Biochemist: The target is a flavodoxin domain-containing protein from Catenibacterium.

Its sequence: MNIAIVYSHTSKYAHILASQMAKTARTQAIPFQDFDFHAHVDLLVLGFDCPCFGKPKEVEQFIMHLNRHYVKNIALFSTFMFSSKALDDISDLCMKQDLPLMREQYCCKLPIELHAHLSDNAINGGVIYVDDMINICRDYY

The starting minibinder: GLREVLERHGHRYLLRTETDPREHNGRPYTASKVIATDLDDPTANDVVFYLAGESPEAEALELGRRYVRKHKTREEEEQ

Predicted structure:
Amino acid sequence: MNIAIVYSHTSKYAHILASQMAKTARTQAIPFQDFDFHAHVDLLVLGFDCPCFGKPKEVEQFIMHLNRHYVKNIALFSTFMFSSKALDDISDLCMKQDLPLMREQYCCKLPIELHAHLSDNAINGGVIYVDDMINICRDYY
Amino acid sequence: GLREVLERHGHRYLLRTETDPREHNGRPYTASKVIATDLDDPTANDVVFYLAGESPEAEALELGRRYVRKHKTREEEEQ
Repeated sequence: MNIAIVYSHTSKYAHILASQMAKTARTQAIPFQDFDFHAHVDLLVLGFDCPCFGKPKEVEQFIMHLNRHYVKNIALFSTFMFSSKALDDISDLCMKQDLPLMREQYCCKLPIELHAHLSDNAINGGVIYVDDMINICRDYY
Repeated sequence: GLREVLERHGHRYLLRTETDPREHNGRPYTASKVIATDLDDPTANDVVFYLAGESPEAEALELGRRYVRKHKTREEEEQ
């Protein structure tokens, strides 16, 4: 099973989560710009930090390049301080594009303070999430 | 929403569900999520498991239960 774990290059916290998820998936987390859109991927785990203001444009642009011929399943995760609406918006975009979005999604709430820290609780949740997504994809084969 | 407290490794976890009215191509649907809070560690981030698409709160609650049951201590991770 081919697993890719990708994160928005400006997303500090999603990068941390993706790196930990990659250990369980026995792969490396890569930024969006390193992803090969023509590689066949059974599970694409895609993460970003929800912006405090505005739209997640880098994520939207990345999603617009995805194709269900190459990517069989997409799993979304994010972080947020004020609102996880960007995750909802990206989910809606994936559905509008008829992409193979998995129903289960993960996010964690960061404290509304300078230099917020990801707790072991949030990291463990991300690892559990990706392990669950891998198992779901294997159960269909 | 639904609420449940589970205990794991001496910590109490509050699971609470919420619904979100959503829309896809002009068609309304209701999505569900579960929020897990560690009641015994105020520094732990809340974690959220979200079901995209039409989903009942009971299904979201089960995601939260699976999270708590799979949660490992630092000692278990180091072994």

Structural biologist: Every structure and binding outcome we discuss is a computational prediction, not a measurement.

Biochemist: Would the binder bind better or worse after R66P?

Structural biologist: Neither, it is predicted to be similar. R66, in the binder's first helix, forms a salt bridge with target E104. The proline mutant docks differently, with P66 against target D88, so the tie says little about the value of that bridge. The starting design remains the incumbent.

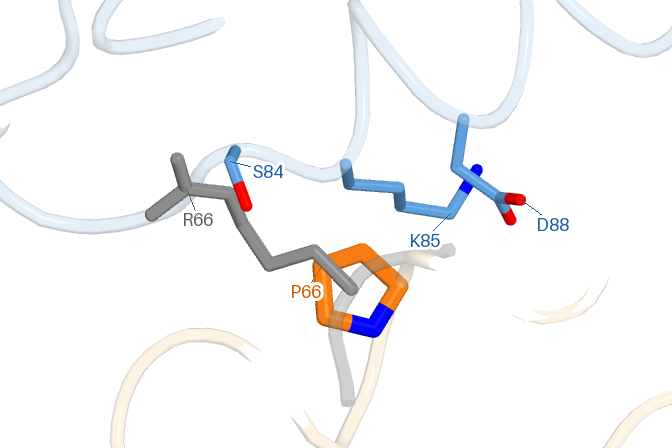
R66P with target S84, K85 and D88, showing the old side chain in gray, the new one in orange and target residues in blue. These views use one predicted model apiece and draw its polar contacts as dashes; the text follows the consensus of the predictions, so the two can differ.

Biochemist: Does F49R weaken or strengthen the binder's grip?

Structural biologist: It weakens the predicted grip greatly. F49, on the binder's fourth strand, rests against target Y106, while the mutant has no reliable placement on the target. Arginine probably brings a charge into a spot suited to an aromatic ring.

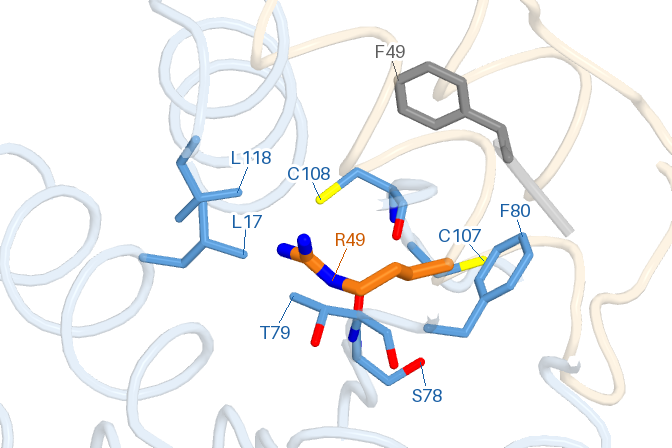
F49R with target F80, C107 and C108.

Biochemist: What is your best estimate for F49D: does it strengthen, weaken or preserve binding?

Structural biologist: It weakens binding sharply, by this estimate. Again, no dependable complex emerges. Since both charges fare badly, the likely problem is losing the nonpolar ring that meets target Y106.

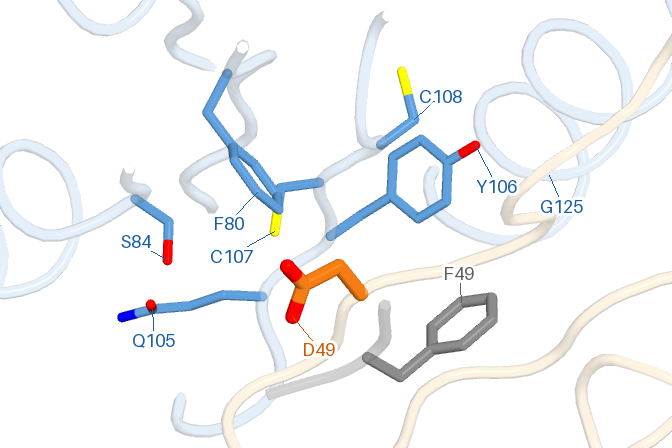
F49D with target Q105, Y106 and C107.

Biochemist: What is the net effect of D46Y on binding?

Structural biologist: A large predicted loss. Binder D46, in the loop before the fourth strand, makes a backbone-to-backbone hydrogen bond with target K109. Tyrosine could in principle keep that bond, yet the mutant's docking is uncertain. Its bulk may distort the loop.

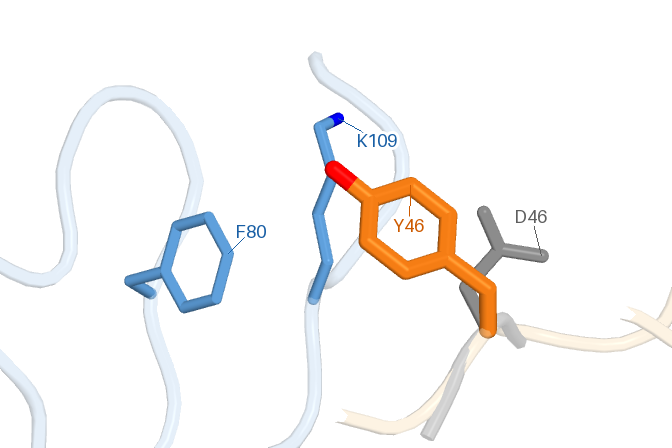
D46Y with target F80 and K109.

Biochemist: I'm worried A52S might wreck binding. Should I be?

Structural biologist: No, it seems to leave predicted binding alone. A52, in a binder loop, touches target R103, and their backbones share a hydrogen bond. Serine keeps that bond and trades the packing for another hydrogen bond to the same backbone. The exchange looks even, and the incumbent stays.

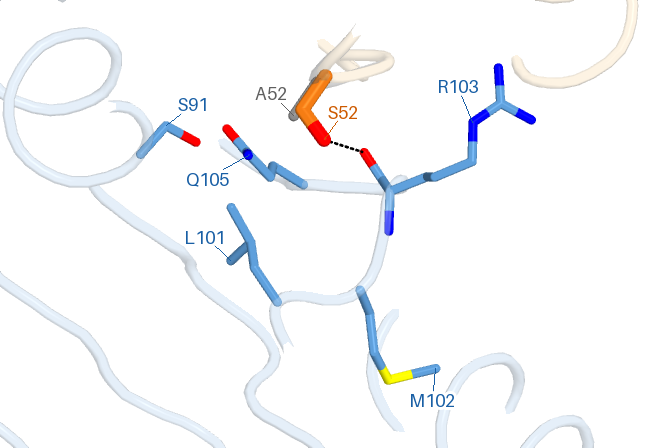
A52S with target M102, R103 and Q105.

Biochemist: Relative to the incumbent, is the N45R mutant tighter or looser?

Structural biologist: Looser, as modelled. Binder loop residue N45 hydrogen-bonds to target S119 and the backbones of target K109 and S119, and lies against target A122. Its own backbone bonds to target S119 and N121. The mutant finds no convincing binding position, perhaps because arginine is too long for this compact network.

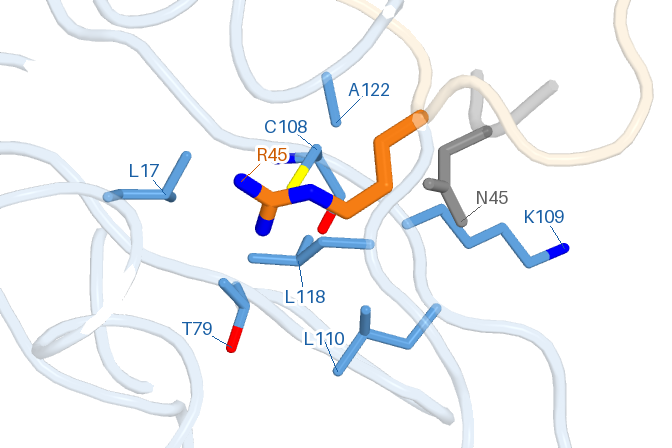
N45R with target K109, L118 and A122.

Biochemist: Would binding be better or worse after L51N?

Structural biologist: Much worse, the prediction says. L51, on the binder's fourth strand, leans on target E104, and with asparagine the complex cannot be modelled with confidence. Glutamate has a nonpolar stretch behind its charged tip, which leucine presumably covers better than a small amide can.

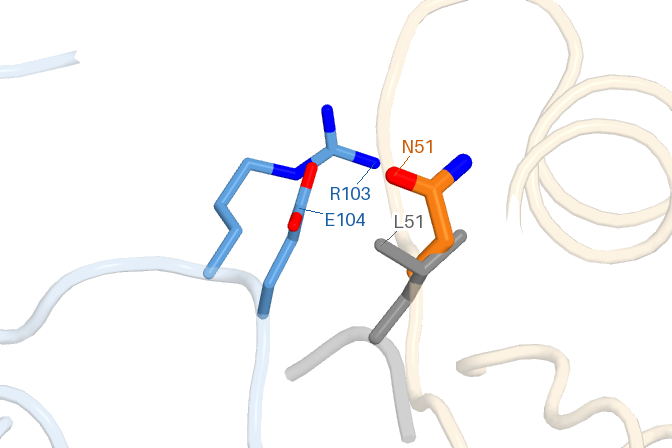
L51N with target R103 and E104.

Biochemist: Does Y67K weaken or strengthen the hold on the target?

Structural biologist: It is expected to weaken it severely. Y67, in the binder's first helix, hydrogen-bonds to target N121 and lies over target G125 and I128. Where the mutant would sit is unclear. Glycine leaves a flat patch on a helix, which probably suits a ring better than a flexible, charged chain.

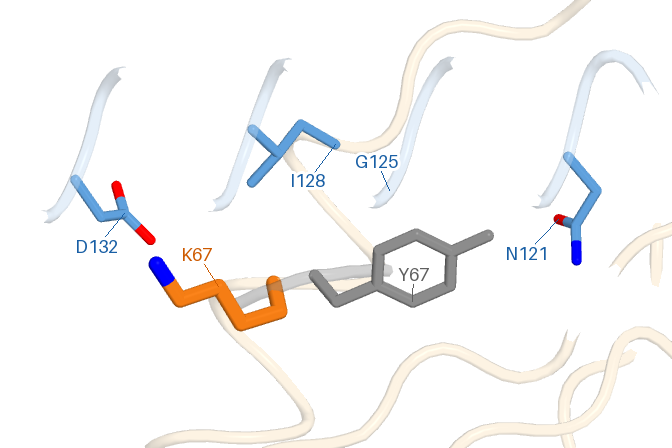
Y67K with target N121, G125 and I128.

Biochemist: By your best estimate, does D46A strengthen, weaken or preserve binding?

Structural biologist: It weakens it, by this prediction. Alanine keeps the backbone bond to target K109, and binder L51 even gains contact with target R103, so the contacts don't explain the loss. With tyrosine also doing poorly, aspartate may help shape the binder's loop.

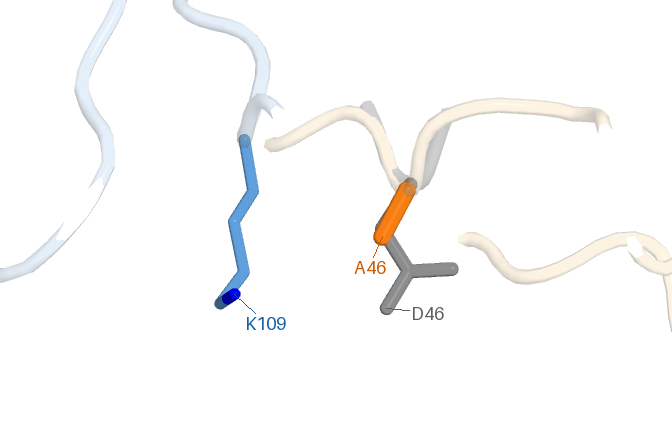
D46A with target K109.

Biochemist: What is the net effect of putting E77K into the incumbent?

Structural biologist: No net effect is predicted. In the binder's second helix, glutamate and lysine alike only graze target N124. New hydrogen bonds link binder Y29 to target D92 and the backbone of binder K72 to target N124, but without evident benefit, so the mutation is not kept.

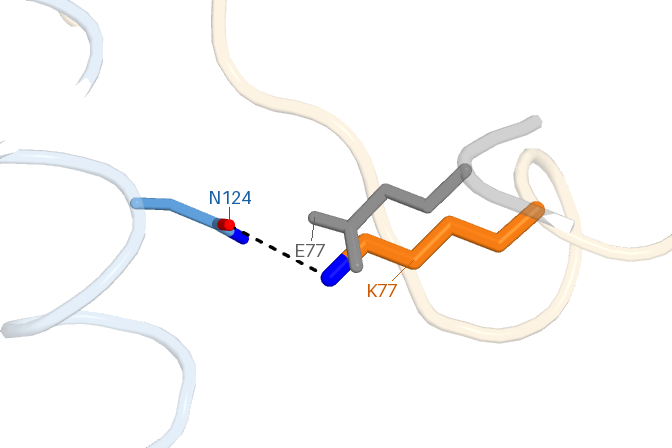
E77K with target N124.

Biochemist: Should I worry that N45H might wreck binding?

Structural biologist: Binding is predicted to worsen, yes. Histidine keeps several bonds around target S119 and N121, adds one to the backbone of target H117, and touches target P111, L118, S119 and A122. Binder L51 also reaches target R103. However, the bond to target K109 and one to target S119 disappear. As with arginine, a larger residue seems to fit less precisely than asparagine.

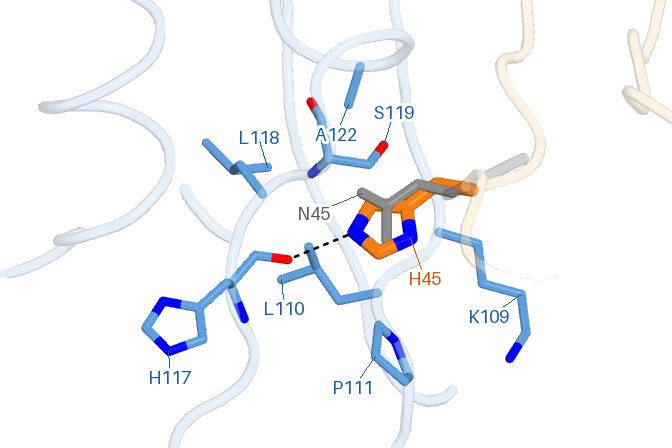
N45H with target K109, P111, H117 and S119.

Biochemist: Is the D20R mutant a tighter or looser binder than the incumbent?

Structural biologist: Far tighter, as computed. D20, on the binder's second strand, has no consistent contact with the target. Arginine lies against target D88 and forms a salt bridge with it, while binder L51 gains contact with target R103. Replacing aspartate near this acidic helix plausibly helps. This mutant becomes the incumbent.

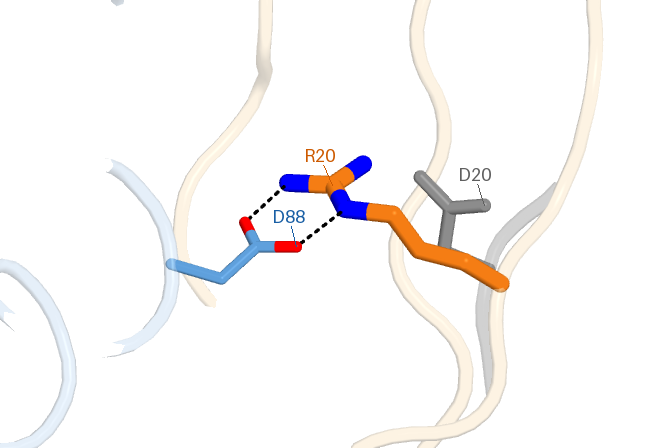
D20R with target D88.

Biochemist: Would that binder bind better or worse after Y50K?

Structural biologist: Better, according to the prediction. Y50, on the binder's fourth strand, hydrogen-bonds to target S84 and touches target L87 and C107. Lysine gives up that packing, but keeps the bond to S84, adds one to its backbone and forms a salt bridge with target D88. Backbone pairing with target Q105 survives.

Elsewhere, binder V48 picks up target F80, and binder N45 loses its bond to target K109. The charge pairing probably outweighs the losses, and D20R+Y50K is carried forward.

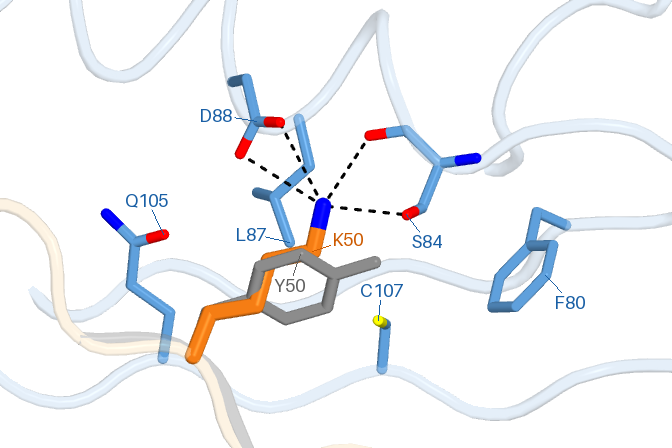
Y50K with target S84, L87, D88 and Q105.

Biochemist: Does R20E weaken or strengthen the incumbent's grip?

Structural biologist: Neither, the modelled grip is essentially unchanged. Glutamate loses the salt bridge and puts a like charge near target D88, while binder N45 regains its bond to target K109. The contacts don't readily explain the tie. Perhaps binder K50 now satisfies target D88, or the earlier gain owed something to removing aspartate itself. The incumbent keeps R20.

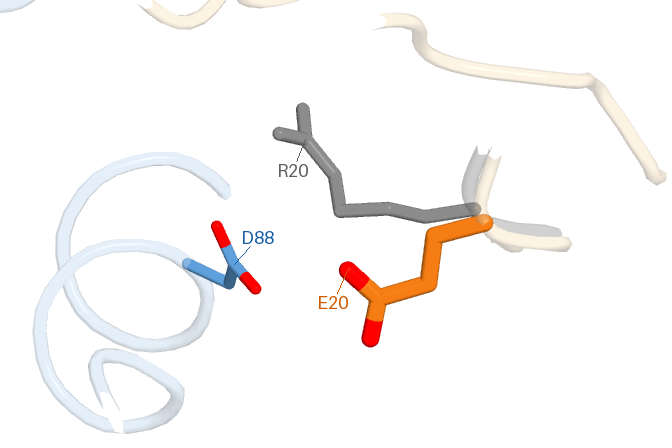
R20E with target D88.

Biochemist: What is your estimate for R66K: is binding strengthened, weakened or preserved?

Structural biologist: Weakened, by the computed estimate. In the incumbent, R66 bridges to both E104 and D132 of the target, whereas lysine reaches only D132. Binder R22, K50 and A52 each lose a contact, while binder Y29, N45 and L51 gain. Arginine's longer, broader side chain may suit this pose better, though the earlier proline mutant does without it in another pose.

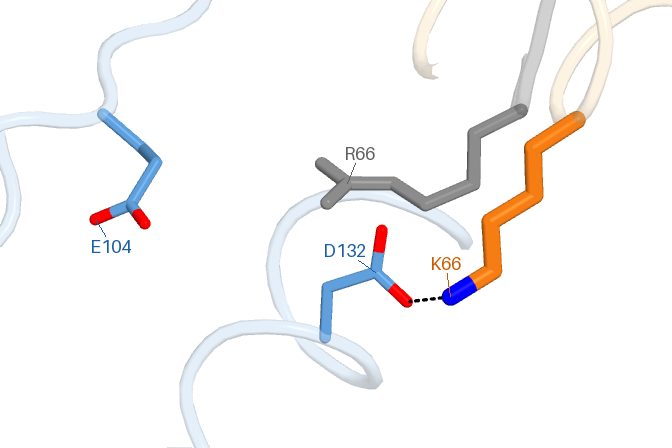
R66K with target E104 and D132.

Biochemist: What is the net effect on binding when the incumbent takes E77L?

Structural biologist: A predicted net gain. Binder E77 has no lasting target contact here, whereas leucine settles against target D120, I123 and N124. Binder D38 gains a hydrogen bond to target N121, binder N45 trades its bond to target N121 for one to target K109, and binder L51 meets target E104. Binder R66 loses its bridge to target E104 and its packing against target D132.

Since lysine at 77 makes no difference in the starting design, nonpolar packing seems a likelier cause than simply removing the negative charge. The mutation is kept.

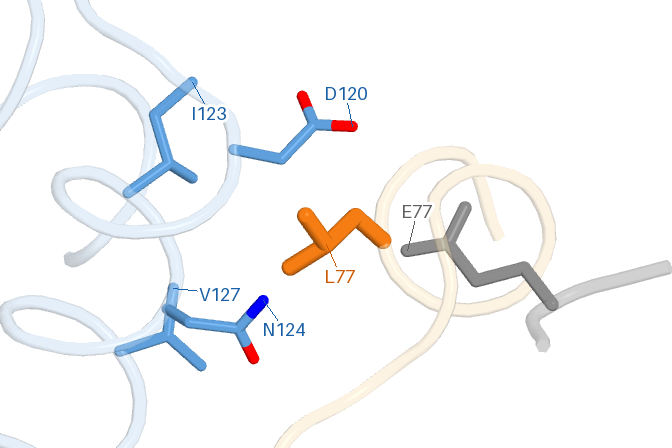
E77L with target D120, I123, N124 and V127.

Biochemist: Which design ranks best overall?

Structural biologist: D20R+Y50K+E77L, which has a confidently modelled interface and is predicted to bind far better than the start.

Its sequence: GLREVLERHGHRYLLRTETRPREHNGRPYTASKVIATDLDDPTANDVVFKLAGESPEAEALELGRRYVRKHKTREELEQ

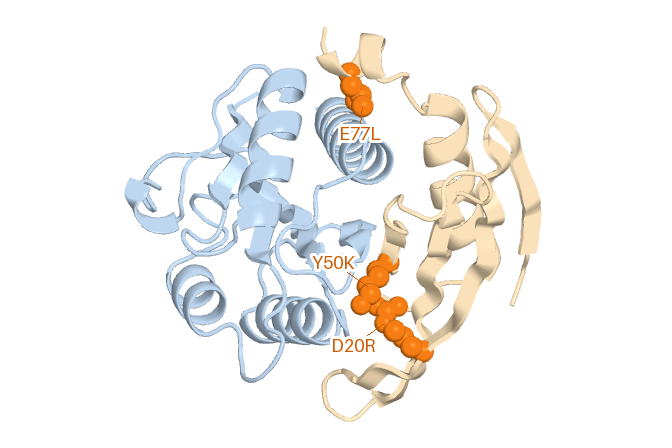
The whole final complex, with the target in pale blue, the binder in pale orange and the side chains of D20R+Y50K+E77L as orange spheres.

Biochemist: So what does this target want from a binder?

Structural biologist: The predictions favor a strand laid along the target's own, with the backbones of binder positions 46, 48, 50 and 52 bonded to target K109, C107, Q105 and R103. Along that stretch of the binder they favor compact, hydrogen-bonding asparagine at 45, aspartate at 46, an aromatic ring at 49 against target Y106, and nonpolar leucine at 51.

On one flank, the target's acidic D88 and D92 suit positive side chains, supplied by binder R20, R22 and K50, although position 20 tolerates glutamate once K50 is present. On the other, the predictions favor binder Y67 over target G125, binder L77 against target I123, and arginine over lysine at binder position 66, near target D132.

They argue against charges at binder position 49, lysine at 67, asparagine at 51, larger residues at 45, and tyrosine or alanine at 46. Extra contacts alone are a poor guide, since several mutants gain them with no improvement in predicted binding.